# Editing a nanobody against lipoate–protein ligase

The target was lipoate–protein ligase from Methanomassiliicoccales.

Target sequence: MERRVRVAGGKTLVLDVDCQGEEVVRIRISGDFFFYPEEGLAKLESFLVEEKVWKANDPGAIIADYLSENDLRAVGFGPSDLAFLLRGSKC

Starting nanobody, numbered sequentially: QVQLVESGGGVVQPGRSLRLSCAASGFTNDKYVIGWYRQAPGKQRELVASIFLKYSYTNYADSVKGRFTISRDNSKNTMYLQMNSLKPEDTAVYYCATRPFSKRPSEDNLHWGQGTQVTVSS

Backbone model:
Amino acid sequence: MERRVRVAGGKTLVLDVDCQGEEVVRIRISGDFFFYPEEGLAKLESFLVEEKVWKANDPGAIIADYLSENDLRAVGFGPSDLAFLLRGSKC
Amino acid sequence: QVQLVESGGGVVQPGRSLRLSCAASGFTNDKYVIGWYRQAPGKQRELVASIFLKYSYTNYADSVKGRFTISRDNSKNTMYLQMNSLKPEDTAVYYCATRPFSKRPSEDNLHWGQGTQVTVSS
């Protein structure tokens, strides 16, 4: 299942959610952005699934802290953009 | 320097309740996850319940949802696992463990308590 949003500056953020029944088993993040270091994106994807971040009251705050704690940078979207897409994700 | 001490285990009949405690100290900030894990004989340790300290965000394994509740007291020094409607399959050694919230819950990232035995038997 794919969801997409246009973020500030006209850039696209895409969230791909793989389900097994009602359970989210994989999340893929793509779109028009840079992510440093590049290998950190897969770690963020795994973190979101493992901790079921979309169920939290404030997913954006959790994402922001994850990026900070792991010295990860996203250019082209912010934690709130990703949180918005996550909140809309359903199996 | 993080220290975790579990207590509250015992032998109970099916359908009864127990409350486990984890006395926790030595945290330098609130960016930790405290979890309850269990290991039944012949099985691997499994996550039962967890709480992100900063956000008070809780997660539960499907096998305990609706029966177990993780919480902490107002001093934030003690985490609890309230276990209701206990079943024989809940028999295990229960461990309190903690990790930085940004790290995966692998053995290398977890600091473990000593464990407390819970036995549910008729």

Every structure and binding outcome here came from prediction, not measurement.

## Trial 1: phenylalanine 52 to histidine, tyrosine 55 to tryptophan

Binder Phe52 rested against target Glu51. Binder Tyr55 lay across target Ala61, Ile62 and Asp65, hydrogen-bonding to the aspartate. Modeling suggested that these edits cost much of the starting affinity. No reliable pose emerged, and neither edit could be blamed individually.

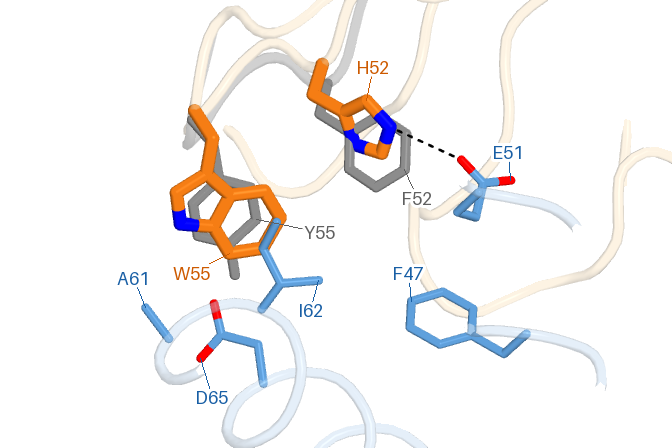
Tyrosine 55 to tryptophan and phenylalanine 52 to histidine (old side chains gray, new orange), with target Phe47, Glu51, Ala61, Ile62 and Asp65 (blue). Throughout, dashed lines are the polar contacts of just the one model drawn; the text counts only contacts that most of the models share.

## Trial 2: tyrosine 55 to lysine

Lysine replaced the ring beside target Ala61, Ile62 and Asp65. The edit was predicted to hurt binding severely. The binder could not be placed confidently, suggesting that a possible charge pair with the aspartate was no substitute for tyrosine.

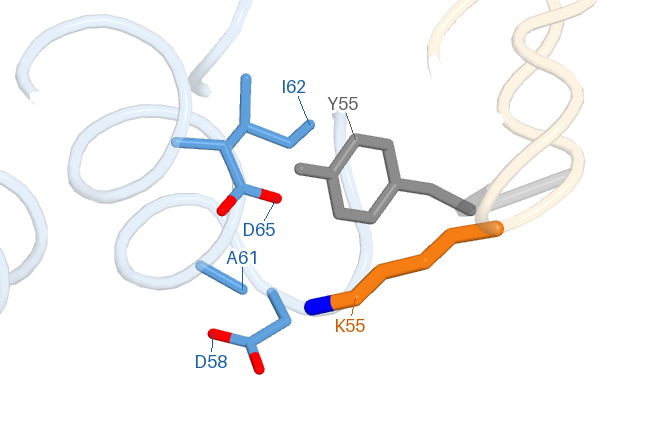
Tyrosine 55 to lysine, overlaid on the earlier pose, with target Asp58, Ala61, Ile62 and Asp65.

## Trial 3: tyrosine 55 to glutamine

Glutamine replaced the same ring and its hydroxyl near target Asp65. This variant was predicted to associate far less readily than the starting design. Its pose was uncertain; hydrogen-bonding ability alone apparently did not suffice.

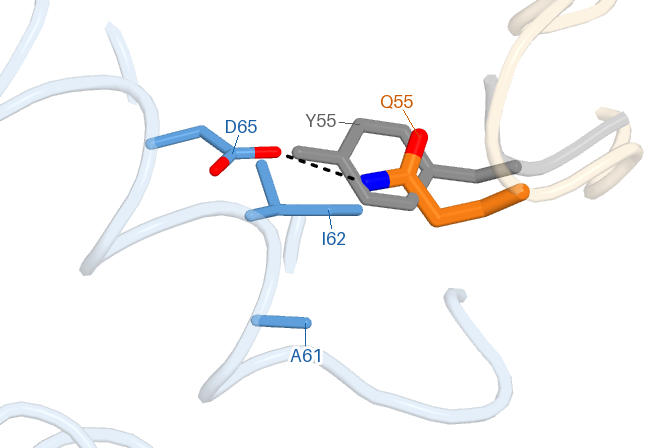
Tyrosine 55 to glutamine, with target Ala61, Ile62 and Asp65.

## Trial 4: phenylalanine 52 to tyrosine

This edit added a hydroxyl to the ring touching target Glu51. Modeling suggested that the binder lost affinity. Its Tyr52 kept that contact and added a hydrogen bond, while its Tyr55 bonded to the target's Ala61 backbone. These gains did not explain the loss.

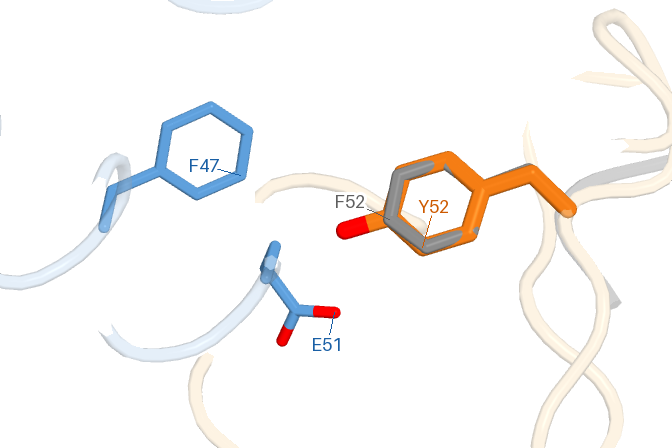
Phenylalanine 52 to tyrosine, with target Phe47 and Glu51.

## Trial 5: asparagine 59 to histidine, arginine 99 to histidine

Both binder residues held target Glu51, Asn59 by a hydrogen bond to its backbone and Arg99 by a salt bridge. The pair of edits hurt predicted binding. Binder His59 only grazed target Lys52, and binder His99 had no lasting contact. Losing either link to the glutamate could have been responsible.

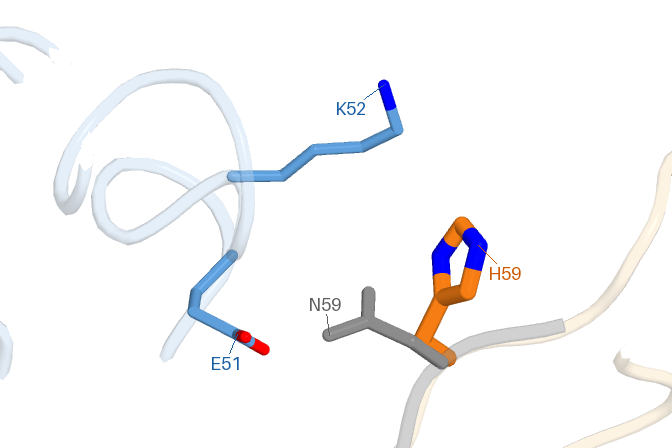
Asparagine 59 to histidine, with target Glu51 and Lys52.

## Trial 6: tyrosine 57 to histidine

Binder Tyr57 hydrogen-bonded to the backbone of target Glu51 and Lys52 and leaned on target Lys55 and Ala56. The variant was predicted to associate more readily than the starting design and became the best design so far. Binder His57 kept those contacts, and both it and binder Phe52 now reached target Ile62. The smaller ring probably allowed a closer fit.

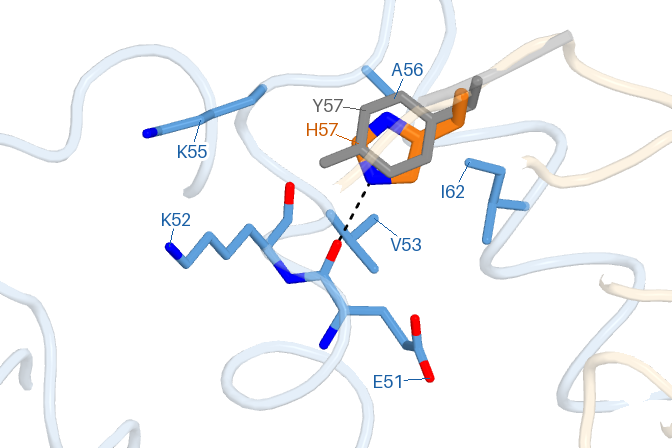
Tyrosine 57 to histidine, with target Glu51, Lys52, Lys55, Ala56 and Ile62.

## Trial 7: tyrosine 55 to isoleucine

With binder His57 carried forward, isoleucine replaced the ring on target Ala61, Ile62 and Asp65. Modeling suggested a large loss of affinity. No dependable pose remained, so hydrophobicity alone also seemed insufficient.

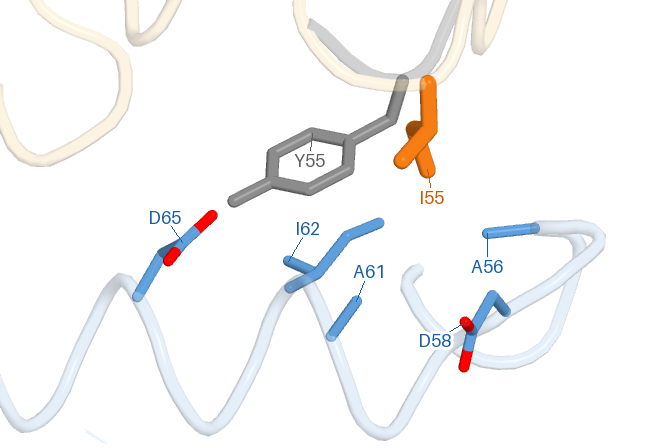
Tyrosine 55 to isoleucine, with target Ala61, Ile62 and Asp65.

## Trial 8: lysine 31 to arginine, tyrosine 55 to leucine

Binder Lys31 touched and salt-bridged target Glu69, while binder Tyr55 sat on the same helix around target Asp65. Together the edits badly hurt predicted binding. The pose was unresolved, and this trial could not separate their effects.

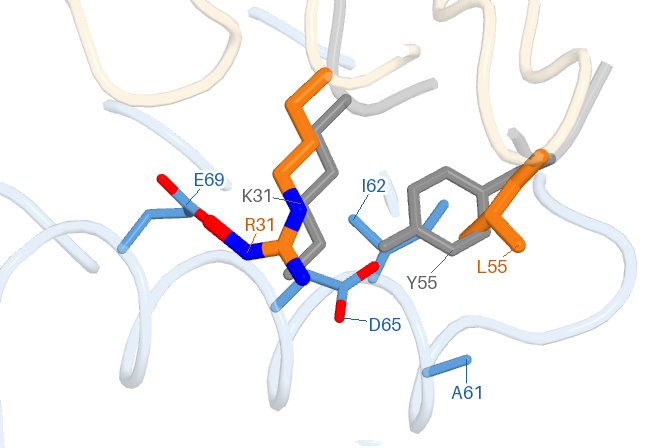
Tyrosine 55 to leucine and lysine 31 to arginine, with target Ala61, Ile62, Asp65 and Glu69.

## Trial 9: tyrosine 55 to leucine

Here only the ring against target Ala61, Ile62 and Asp65 was replaced. The variant was expected to associate far less readily than the best design so far. It too lacked a reliable pose. Leucine alone could therefore account for the previous loss, probably because it offered neither a flat ring nor a hydroxyl.

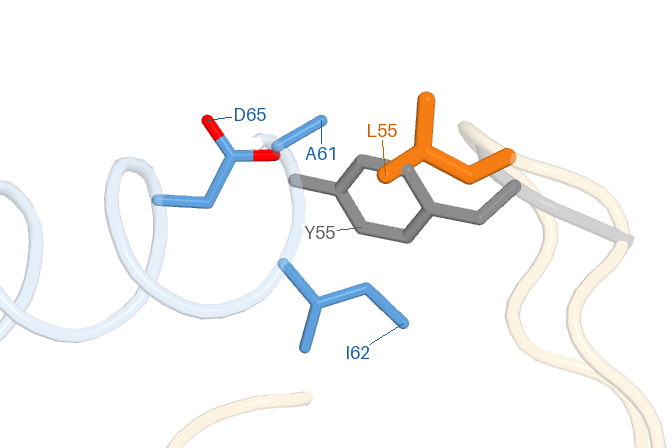
Tyrosine 55 to leucine, with target Ala61, Ile62 and Asp65.

## Trial 10: histidine 57 to isoleucine, serine 102 to histidine

Binder His57 bonded to the target backbone at Glu51 and Lys52 and touched target Lys55, Ala56 and Ile62. Binder Ser102 met target Tyr66. Modeling suggested that affinity fell sharply.

Binder His102 reached target Tyr66, Glu69 and Asn70, but binder Ile57 touched only target Ala56, and binder Asn59 lost its hydrogen bond. Isoleucine's side chain cannot hydrogen-bond, a plausible cause, although neither edit was tested alone.

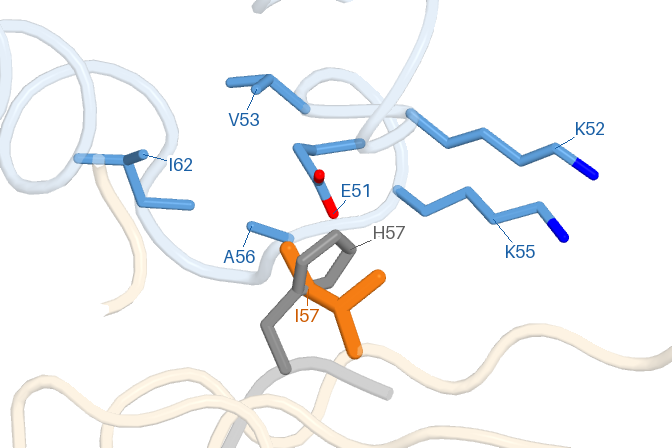
Histidine 57 to isoleucine, with target Glu51, Lys52, Lys55, Ala56 and Ile62.

## Trial 11: threonine 58 to lysine

Binder Thr58 had no persistent target contact. The edit was roughly neutral for predicted binding and was not kept. Lysine found no steady partner either, which probably explained the indifference.

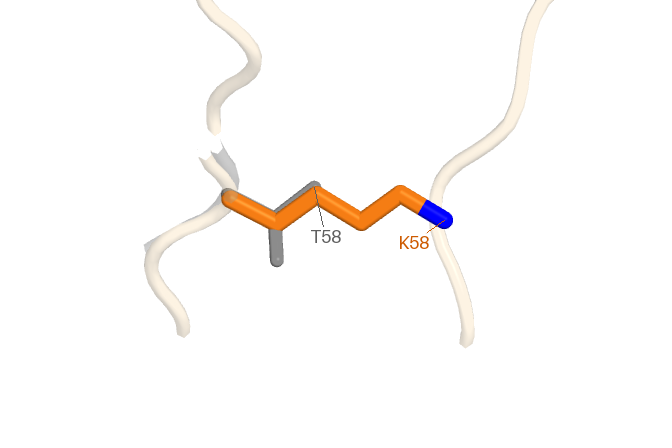
Threonine 58 to lysine, with no target residue near enough to draw.

## Trial 12: arginine 104 to proline, proline 105 to arginine

Binder Arg104 salt-bridged target Glu50, while binder Pro105 made no stable contact. The variant was predicted to associate more readily than the best design so far, and both edits were kept.

Binder Pro104 only brushed target Glu50. Binder Arg105 lay against that glutamate, made backbone hydrogen bonds with it and salt-bridged target Glu51. The swap seemed to position the charge better for this acidic pair, though neither edit could be credited alone.

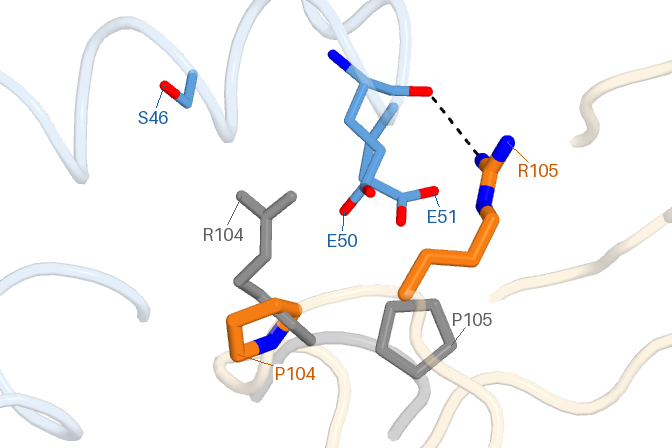
Arginine 104 to proline and proline 105 to arginine, with target Ser46, Glu50 and Glu51.

## Trial 13: serine 102 to leucine

Binder Ser102 now touched target Tyr66 and Glu69. Modeling suggested that, with leucine, the binder lost much of its affinity. Its Leu102 added contacts with target Phe47 and Asp65, and its backbone bonded to target Asn70. However, binder Phe101 lost target Asp65 and Tyr66, so the branched leucine may have displaced its neighbor.

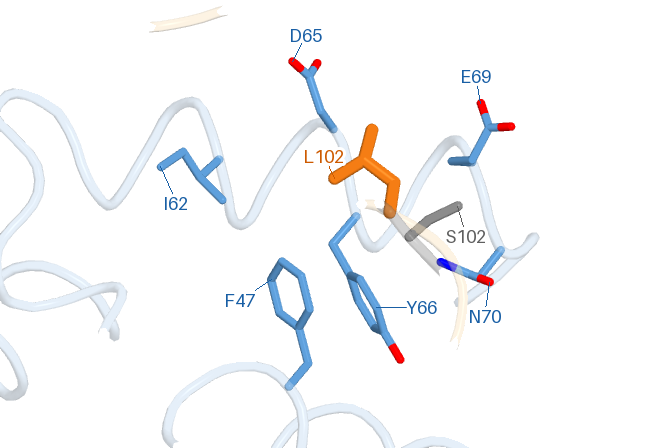
Serine 102 to leucine, with target Phe47, Asp65, Tyr66, Glu69 and Asn70.

## Trial 14: phenylalanine 52 to isoleucine, phenylalanine 101 to leucine

Binder Phe52 touched target Phe47, Glu51 and Ile62; binder Phe101 touched target Phe47, Asp65 and Tyr66. The edits were about neutral for predicted binding and were not kept. Binder Ile52 retained only target Glu51, and binder Leu101 only target Phe47. A new salt bridge from binder Arg99 to target Glu50 may have offset the reduced packing.

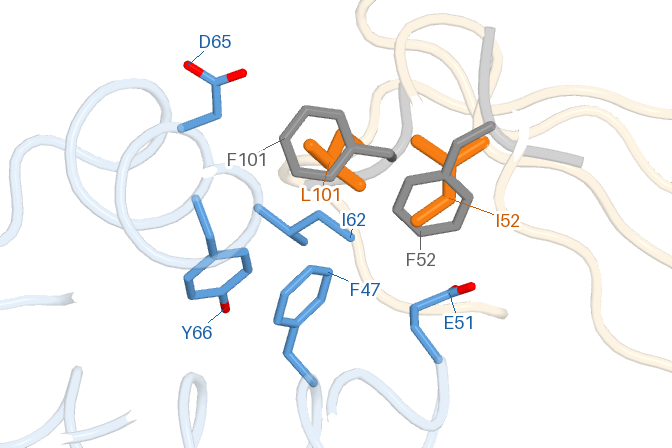
Phenylalanine 52 to isoleucine and phenylalanine 101 to leucine, with target Phe47, Glu51, Ile62, Asp65 and Tyr66.

## Trial 15: serine 102 to tyrosine

Tyrosine replaced the serine beside target Tyr66 and Glu69. This variant was predicted to associate more readily and became the best design so far.

Binder Tyr102 kept both contacts and bonded through its backbone to target Asn70, while binder Lys31 gained a salt bridge with target Asp65. Leucine had made the same backbone bond, so the benefit more likely came from the new bridge, or from a ring that fitted without pulling binder Phe101 off the aspartate.

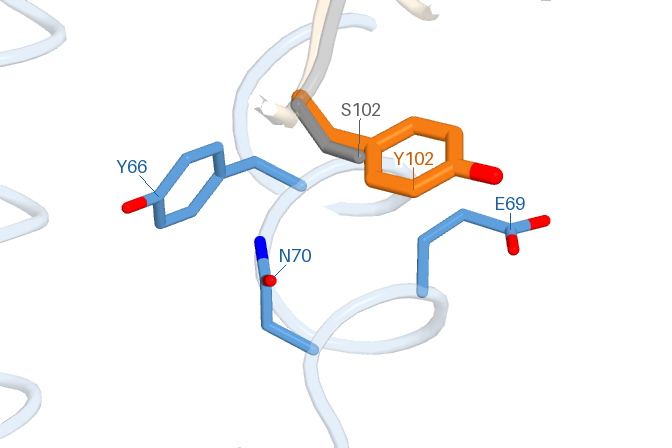
Serine 102 to tyrosine, with target Tyr66, Glu69 and Asn70.

## Trial 16: phenylalanine 52 to leucine, tyrosine 102 to serine

Binder Phe52 touched target Glu51 and Ile62, and binder Tyr102 engaged target Tyr66, Glu69 and Asn70. Modeling suggested that the binder lost affinity, and neither edit was kept. Binder Leu52 preserved its position's contacts, but binder Ser102 only skimmed the helix, and binder Lys31 lost its bridge to target Asp65. Given the previous trial, removing the tyrosine was the likelier cause.

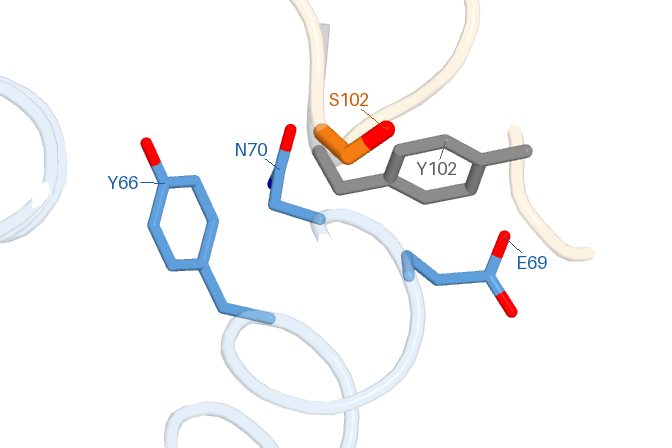
Tyrosine 102 to serine, with target Tyr66, Glu69 and Asn70.

## The final design

The overall best came from trial 15 and was predicted to bind far better than the start, with a confidently modeled interface. It carried tyrosine 57 to histidine, serine 102 to tyrosine, arginine 104 to proline and proline 105 to arginine.

Final sequence: QVQLVESGGGVVQPGRSLRLSCAASGFTNDKYVIGWYRQAPGKQRELVASIFLKYSHTNYADSVKGRFTISRDNSKNTMYLQMNSLKPEDTAVYYCATRPFYKPRSEDNLHWGQGTQVTVSS

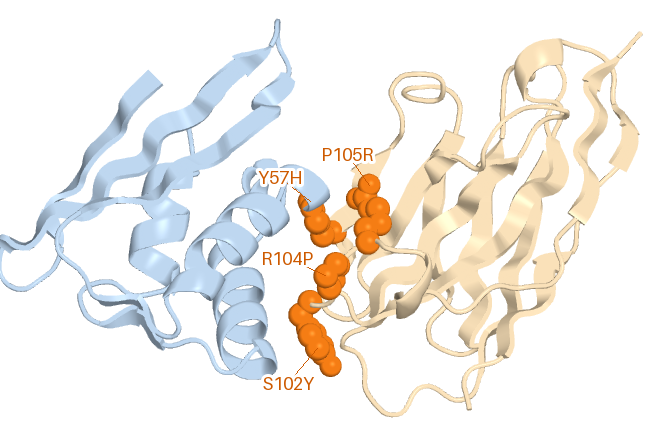
The whole final complex, target pale blue and binder pale orange, with side chains that differ from the start as orange spheres.

## What the predictions favored

In the binder's CDR2 loop, the predictions favored Tyr55, combining a ring against target Ala61 and Ile62 with a hydrogen bond to target Asp65. They also favored binder His57, a compact polar ring that bonded to the target backbone alongside binder Asn59. In CDR3, they preferred tyrosine at 102, against target Tyr66 and Glu69.

The favored design met the target's acidic residues with positive charges: binder Lys31 at target Asp65 and Glu69, binder Lys54 at target Asp65, and binder Arg99 and Arg105 around target Glu50 and Glu51. Binder positions 52 and 101 tolerated smaller hydrophobic residues together, and position 58 accepted lysine without benefit.

The predictions argued against replacing binder Tyr55, adding a hydroxyl at 52 or placing leucine at 102. Less certainly, because those edits came in pairs, they disfavored giving up the polar contacts of binder positions 57, 59 and 99.